User: The target is a DUF427 domain-containing protein from Aurantimonadaceae: MSATDRIRIEREPRAVQVLFHDAVIASTKDALKLIEAGHEPVYYIPRDHAEMAFLQESDKRTTCPYKGEARYWSISAEGYGAENAVWSYDQPKEAARAIAGHLAFYPDKVRIAVAEDR

The starting design is an 81-residue minibinder: GEVLSRRELRSMLRRYPALRPVLRLLREADFDGAVALIAEERRKLTNAYMRSEHDEMIRGVRELEREYERRHGPGASRRAR

In silico complex, binder last:
Amino acid sequence: MSATDRIRIEREPRAVQVLFHDAVIASTKDALKLIEAGHEPVYYIPRDHAEMAFLQESDKRTTCPYKGEARYWSISAEGYGAENAVWSYDQPKEAARAIAGHLAFYPDKVRIAVAEDR
Amino acid sequence: GEVLSRRELRSMLRRYPALRPVLRLLREADFDGAVALIAEERRKLTNAYMRSEHDEMIRGVRELEREYERRHGPGASRRAR
């Protein structure tokens, strides 16, 4: 089974926001939805549509055989923090190339809201 | 771009928790107060996309103000705080 059979990346036409307490970490109409066999879909948000001032770079790295090496950020906003709540694949493998320049968020550490209207 | 419809403006305001009070200001026809609050929150942002969303909301509020004044005459709206 190839990586392209395992991963699908679709555009999300609805607006997507990422919230942490009262802070809006990201707001976009250009989210991608990564669908991987055996996993819940994951939203990837253009980095240019996120407030990077709330993010602190981490030393954590992980490797996915299908997507490549992930780097991480922690969130610091509103007097609260969440360690390693955000990741990105800066040089993703071919099957996941569309998520380059995008951030993803752990849904148990942030609230991800998808708008009903486009 | 285009000016947000009334429904789109309200939807966008609800997506930013700090802007929820703008909904009341609009009901009270306090358009200057509404713009001031959106502009205050905009100044806190460094992200260009989110700042542009705030600009859209400000333009939407000003369009609502123009519609309101067409119905009630110039200067009928509430003054900014």

Where does it sit?

Advisor: It lies across target strand residues Q17, L19, V24, S27 and T28, and the target loop from D48 to E51. Binder residues 15 to 17 meet the strands, while binder T46, N47, Y49, M50 and E53 cover the loop and its neighbors. All structures and effects on binding here come from computation, not experiment.

User: What does N47F do to the binder?

Advisor: Binder loop residue N47 hydrogen-bonds to the backbone of target D48 and A50, and through its own backbone to E51. The calculation strongly disfavors the variant. It has no reliable placement, perhaps because phenylalanine is bulky and cannot make those side-chain bonds.

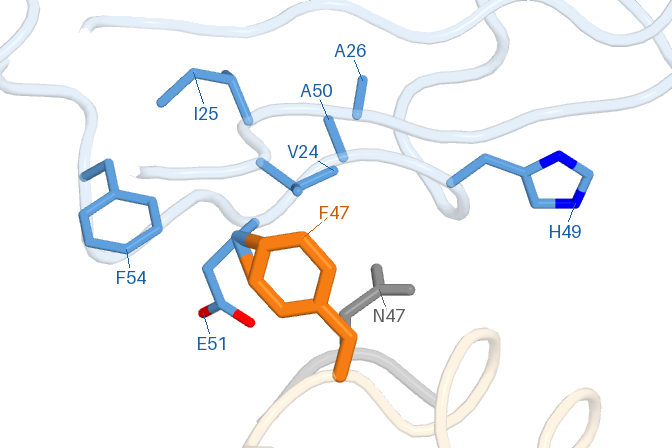
N47F near target H49, A50 and E51, with the old side chain gray, the new one orange and target residues blue. Each close-up shows one of several predicted models, with close polar atoms joined by dashes; the discussion ignores those that don't recur across predictions.

User: And A18K?

Advisor: A18, in binder helix 2, has no steady target contact. The modelled interface improves, making this the best design so far. K18 forms a salt bridge with target E78, apparently reaching a charge that alanine cannot use.

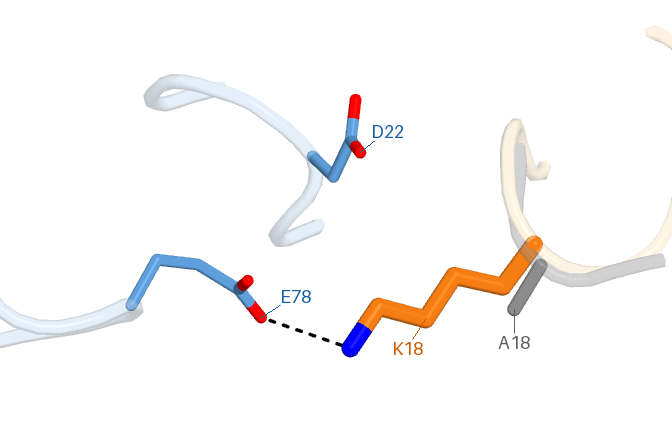
A18K beside target D22 and E78.

User: What about Y49K+M50L?

Advisor: In binder helix 4, Y49 rests against target S27, T28 and H49, and M50 against V24. The modelled interface deteriorates sharply. No dependable pose emerges, and neither substitution can be blamed alone.

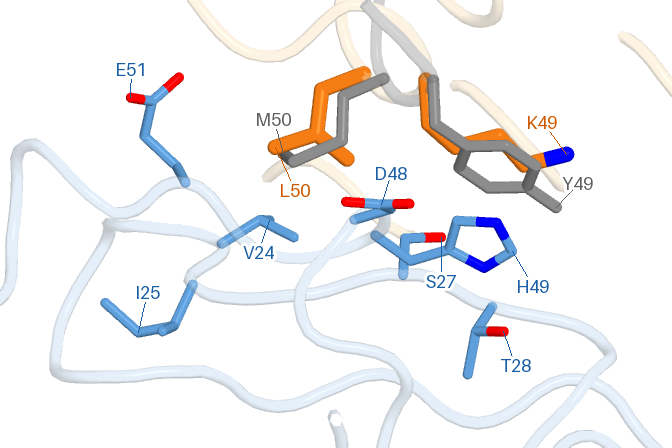
Y49K+M50L with target V24, S27, T28 and H49.

User: How does N47K fare?

Advisor: This replaces the asparagine bonded to the backbone of target D48 and A50. It is heavily disfavored by the calculation. Its placement is uncertain, but a long side chain may fit poorly despite the acidic residues nearby.

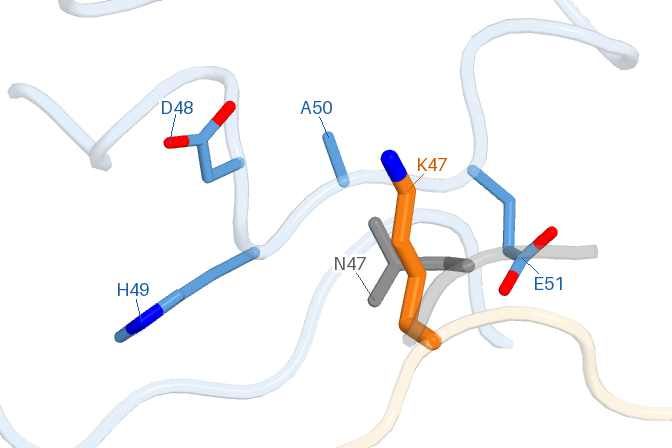
N47K beside target D48 through E51.

User: What happens with P17R?

Advisor: P17, in binder helix 2, touches target L19 and D22 in the best design so far. The modelled interface deteriorates greatly, with no convincing pose. Proline's compact, rigid ring may both fit this surface and shape the start of the helix.

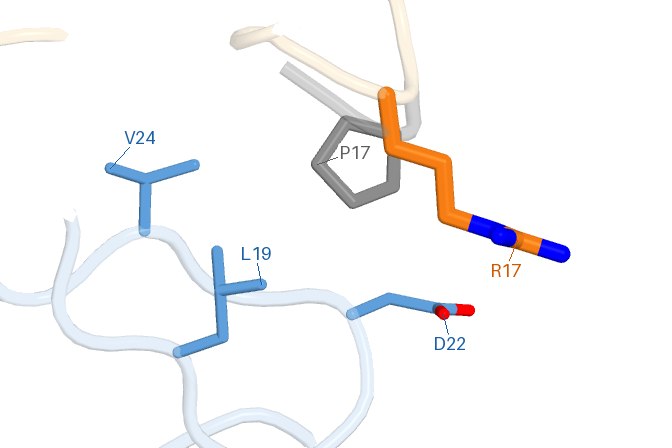
P17R with target L19, D22 and V24.

User: And N47S+M50L?

Advisor: N47 bonds to the target loop, and M50 touches target V24. The calculation favors the pair, so both join K18 in the best design so far. S47 keeps the bonds to target D48 and E51 but loses that to A50, while L50 settles against S27 and E51. A smaller loop residue or the shifted packing could be responsible.

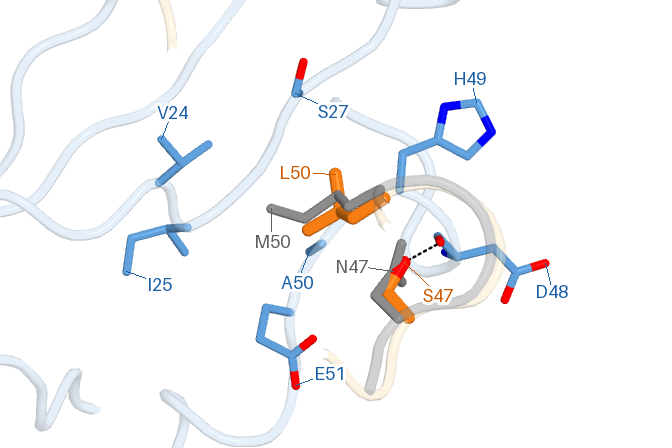
N47S+M50L among target V24, S27, D48 and E51.

User: What does P17N do?

Advisor: It removes the ring lying against target L19 and D22, and is strongly disfavored by the calculation. N17 hydrogen-bonds to the backbone of target H21, and binder Y16 gains contacts with target Q17 and S27. These additions seem unable to replace proline's fit or rigidity.

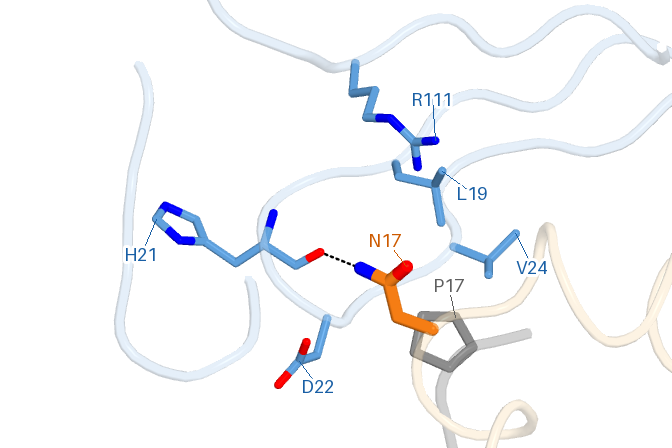
P17N near target L19, H21 and D22.

User: How about K18Q?

Advisor: K18 supplies the salt bridge to target E78. With glutamine, the modelled interface deteriorates. Q18 only grazes target D22 and E78, which, together with the original alanine, suggests that the positive charge matters.

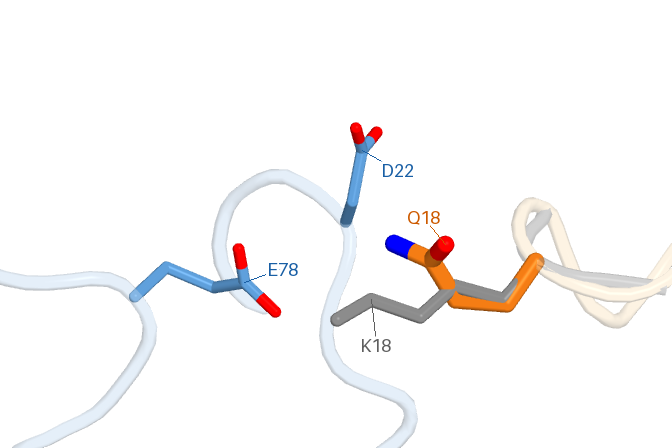
K18Q with target D22 and E78.

User: What comes of S47M?

Advisor: The S47 hydroxyl bonds to the backbone of target D48. The calculation disfavors this variant by a wide margin. M47 touches target D48, E51 and M52 and keeps its backbone bond to E51, but that packing apparently cannot compensate for the lost side-chain bond.

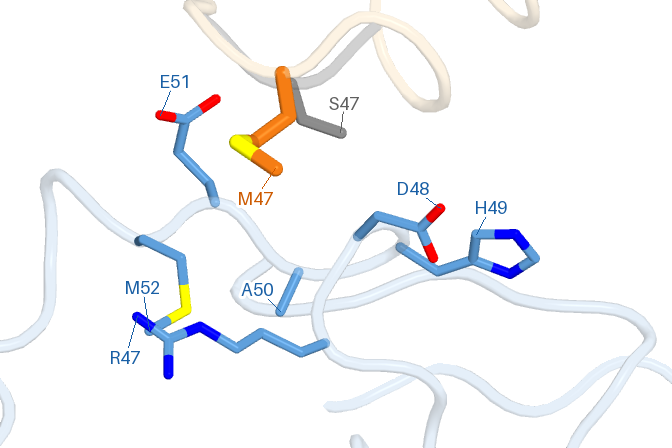
S47M beside target D48, E51 and M52.

User: And S47H?

Advisor: The serine being replaced bonds to target D48 and E51. The modelled interface deteriorates severely, and the binder cannot be placed reliably. Histidine can form hydrogen bonds, so its size or geometry is the likelier problem.

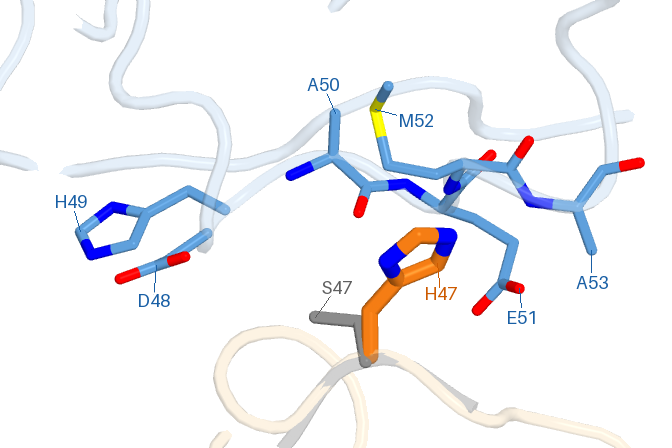
S47H overlaid on the earlier design's pose, near target D48 through A53.

User: What about P17F+L50K?

Advisor: P17 contacts target L19 and D22, while L50 contacts target S27 and E51. Together the substitutions are strongly disfavored by the calculation. There is no trustworthy pose, and their effects cannot be separated, though the result agrees with the other proline replacements.

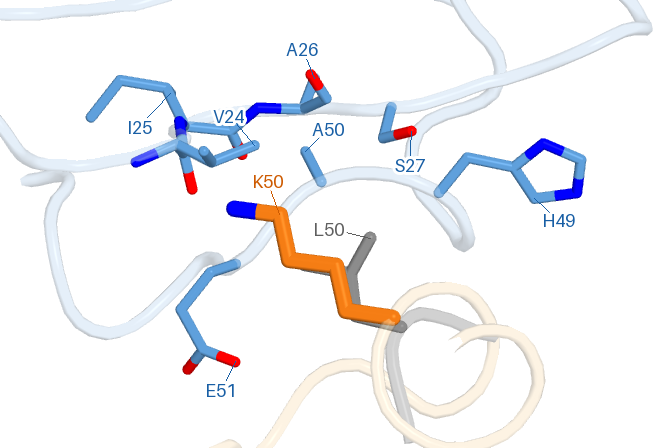
L50K overlaid on the earlier design's pose, near target S27 and E51.

User: How does Y49Q compare?

Advisor: Y49 lies against target T28 and H49. The modelled interface deteriorates. Q49 retains H49 but loses T28, and binder L50 loses its contact with target E51, suggesting that the broad ring also supports neighboring packing.

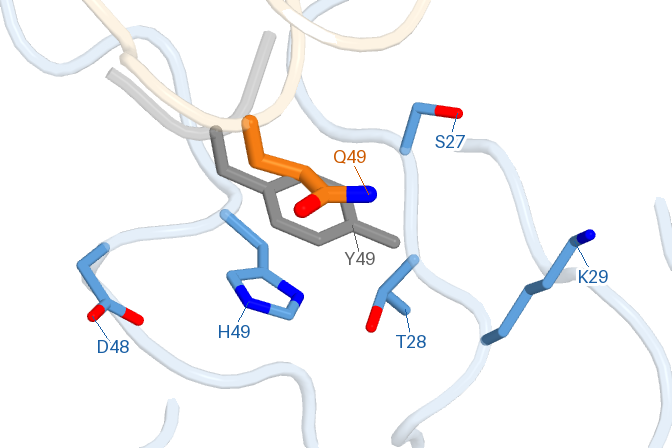
Y49Q with target T28, K29 and H49.

User: And R15E+Y49T?

Advisor: R15, in binder helix 1, touches target Q17 and bonds to it through its own backbone, while Y49 covers target T28 and H49. The calculation heavily disfavors the combination and finds no clear pose. Charge reversal, loss of the ring or both may contribute.

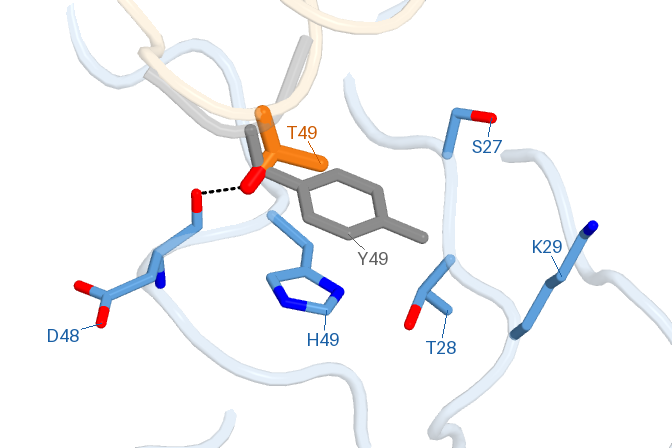
Y49T near target T28, K29 and H49.

User: What does R15H+L45Y do?

Advisor: R15 contacts target Q17, and binder loop residue L45 touches target E51. The modelled interface is essentially unchanged, so neither substitution is kept. H15 still touches and bonds to Q17, while Y45 bonds to the backbone of target V24 and rests on V24, E51 and F54. Binder K18 gains a salt bridge to target D22, and S47 gains packing against E51. The contacts do not explain why these gains bring no benefit.

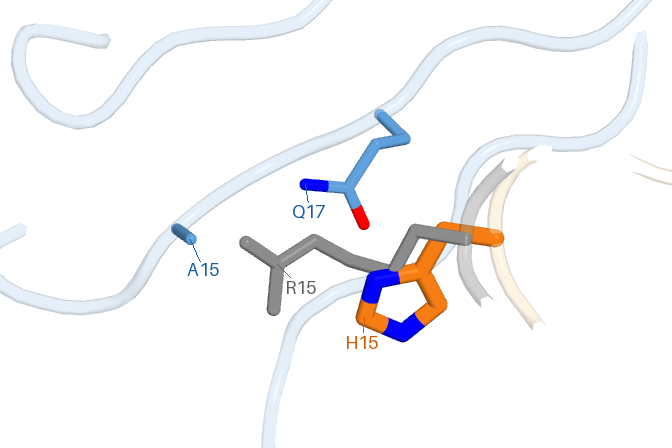
R15H beside target A15 and Q17.

User: What about Y49L?

Advisor: Leucine replaces the ring against target T28 and H49. The modelled interface deteriorates sharply, leaving the placement unresolved. Hydrophobicity alone seems insufficient, so tyrosine's flat shape or its hydroxyl probably matters.

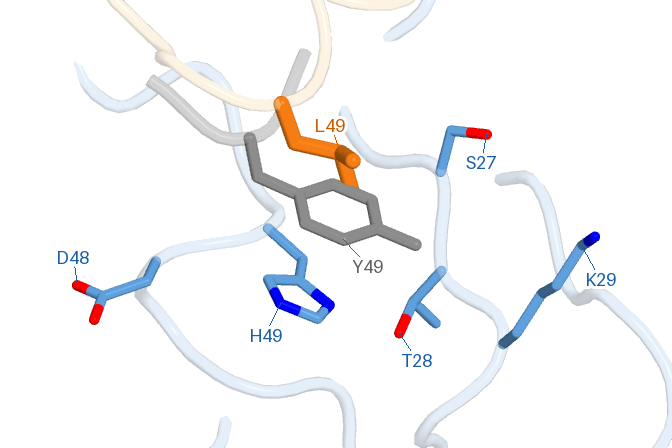
Y49L among target S27, T28 and H49.

User: And S47Y?

Advisor: S47 holds target D48 and E51 through hydrogen bonds. This variant is strongly disfavored by the calculation. It lacks a credible pose, consistent with a position poorly suited to large side chains.

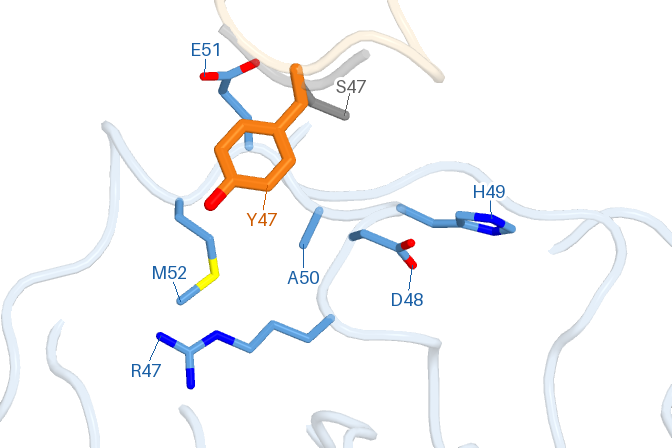
S47Y overlaid on the earlier design's pose, near target D48 through M52.

User: How does Y16W fare?

Advisor: Y16, in a binder loop, leans on target V24. The substitution is favored by the calculation and is kept. W16 also contacts V24, and binder T46 gains packing against target E51. The larger ring may cover the valine better or subtly reseat the binder.

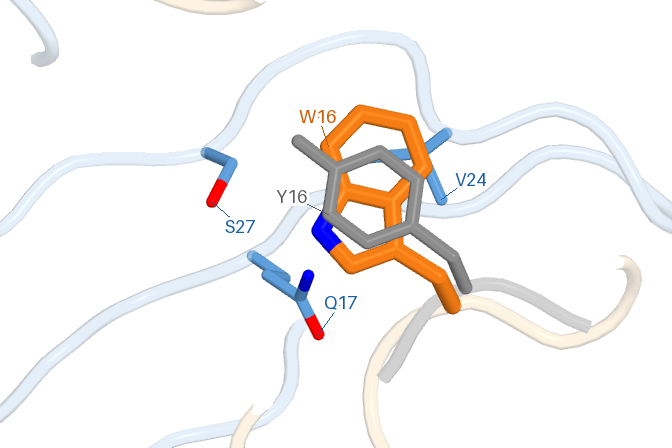
Y16W with target Q17, V24 and S27.

User: Which design is best overall?

Advisor: The one carrying Y16W+A18K+N47S+M50L, which the calculation strongly favors over the start, with a confidently predicted interface: GEVLSRRELRSMLRRWPKLRPVLRLLREADFDGAVALIAEERRKLTSAYLRSEHDEMIRGVRELEREYERRHGPGASRRAR

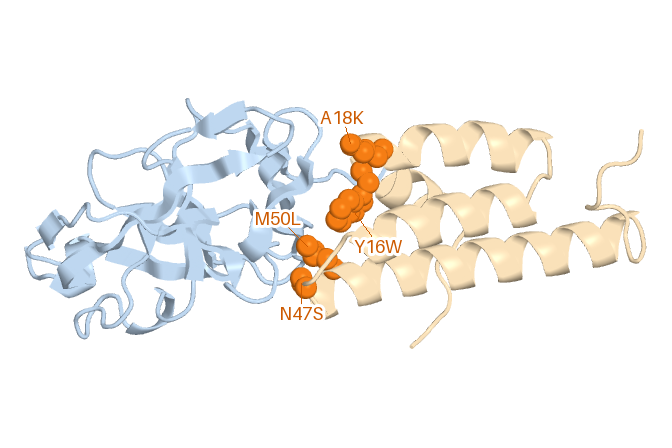
The final complex, with the target pale blue, the binder pale orange and side chains that differ from the start as orange spheres.

User: What does this target want from a binder?

Advisor: The predictions favor two contact patches. In the first, binder W16 puts a large aromatic ring on target V24, P17 fits against target L19 and D22, and K18 offers a positive charge to target E78. Beside them, the backbone of binder R15 bonds to target Q17.

In the second, binder position 47 suits a small hydrogen-bonding residue, serine or asparagine, facing the backbone of target D48, while binder T46 holds target E51. Position 49 suits tyrosine, which covers target T28 and H49 and bonds to the backbone of K29. Leucine fits at binder position 50, though its contribution is not separated from that of S47.

The predictions argue against long or bulky residues at 47, replacing P17 or Y49, and removing the charge at 18. Extra contacts alone do not guarantee stronger predicted binding.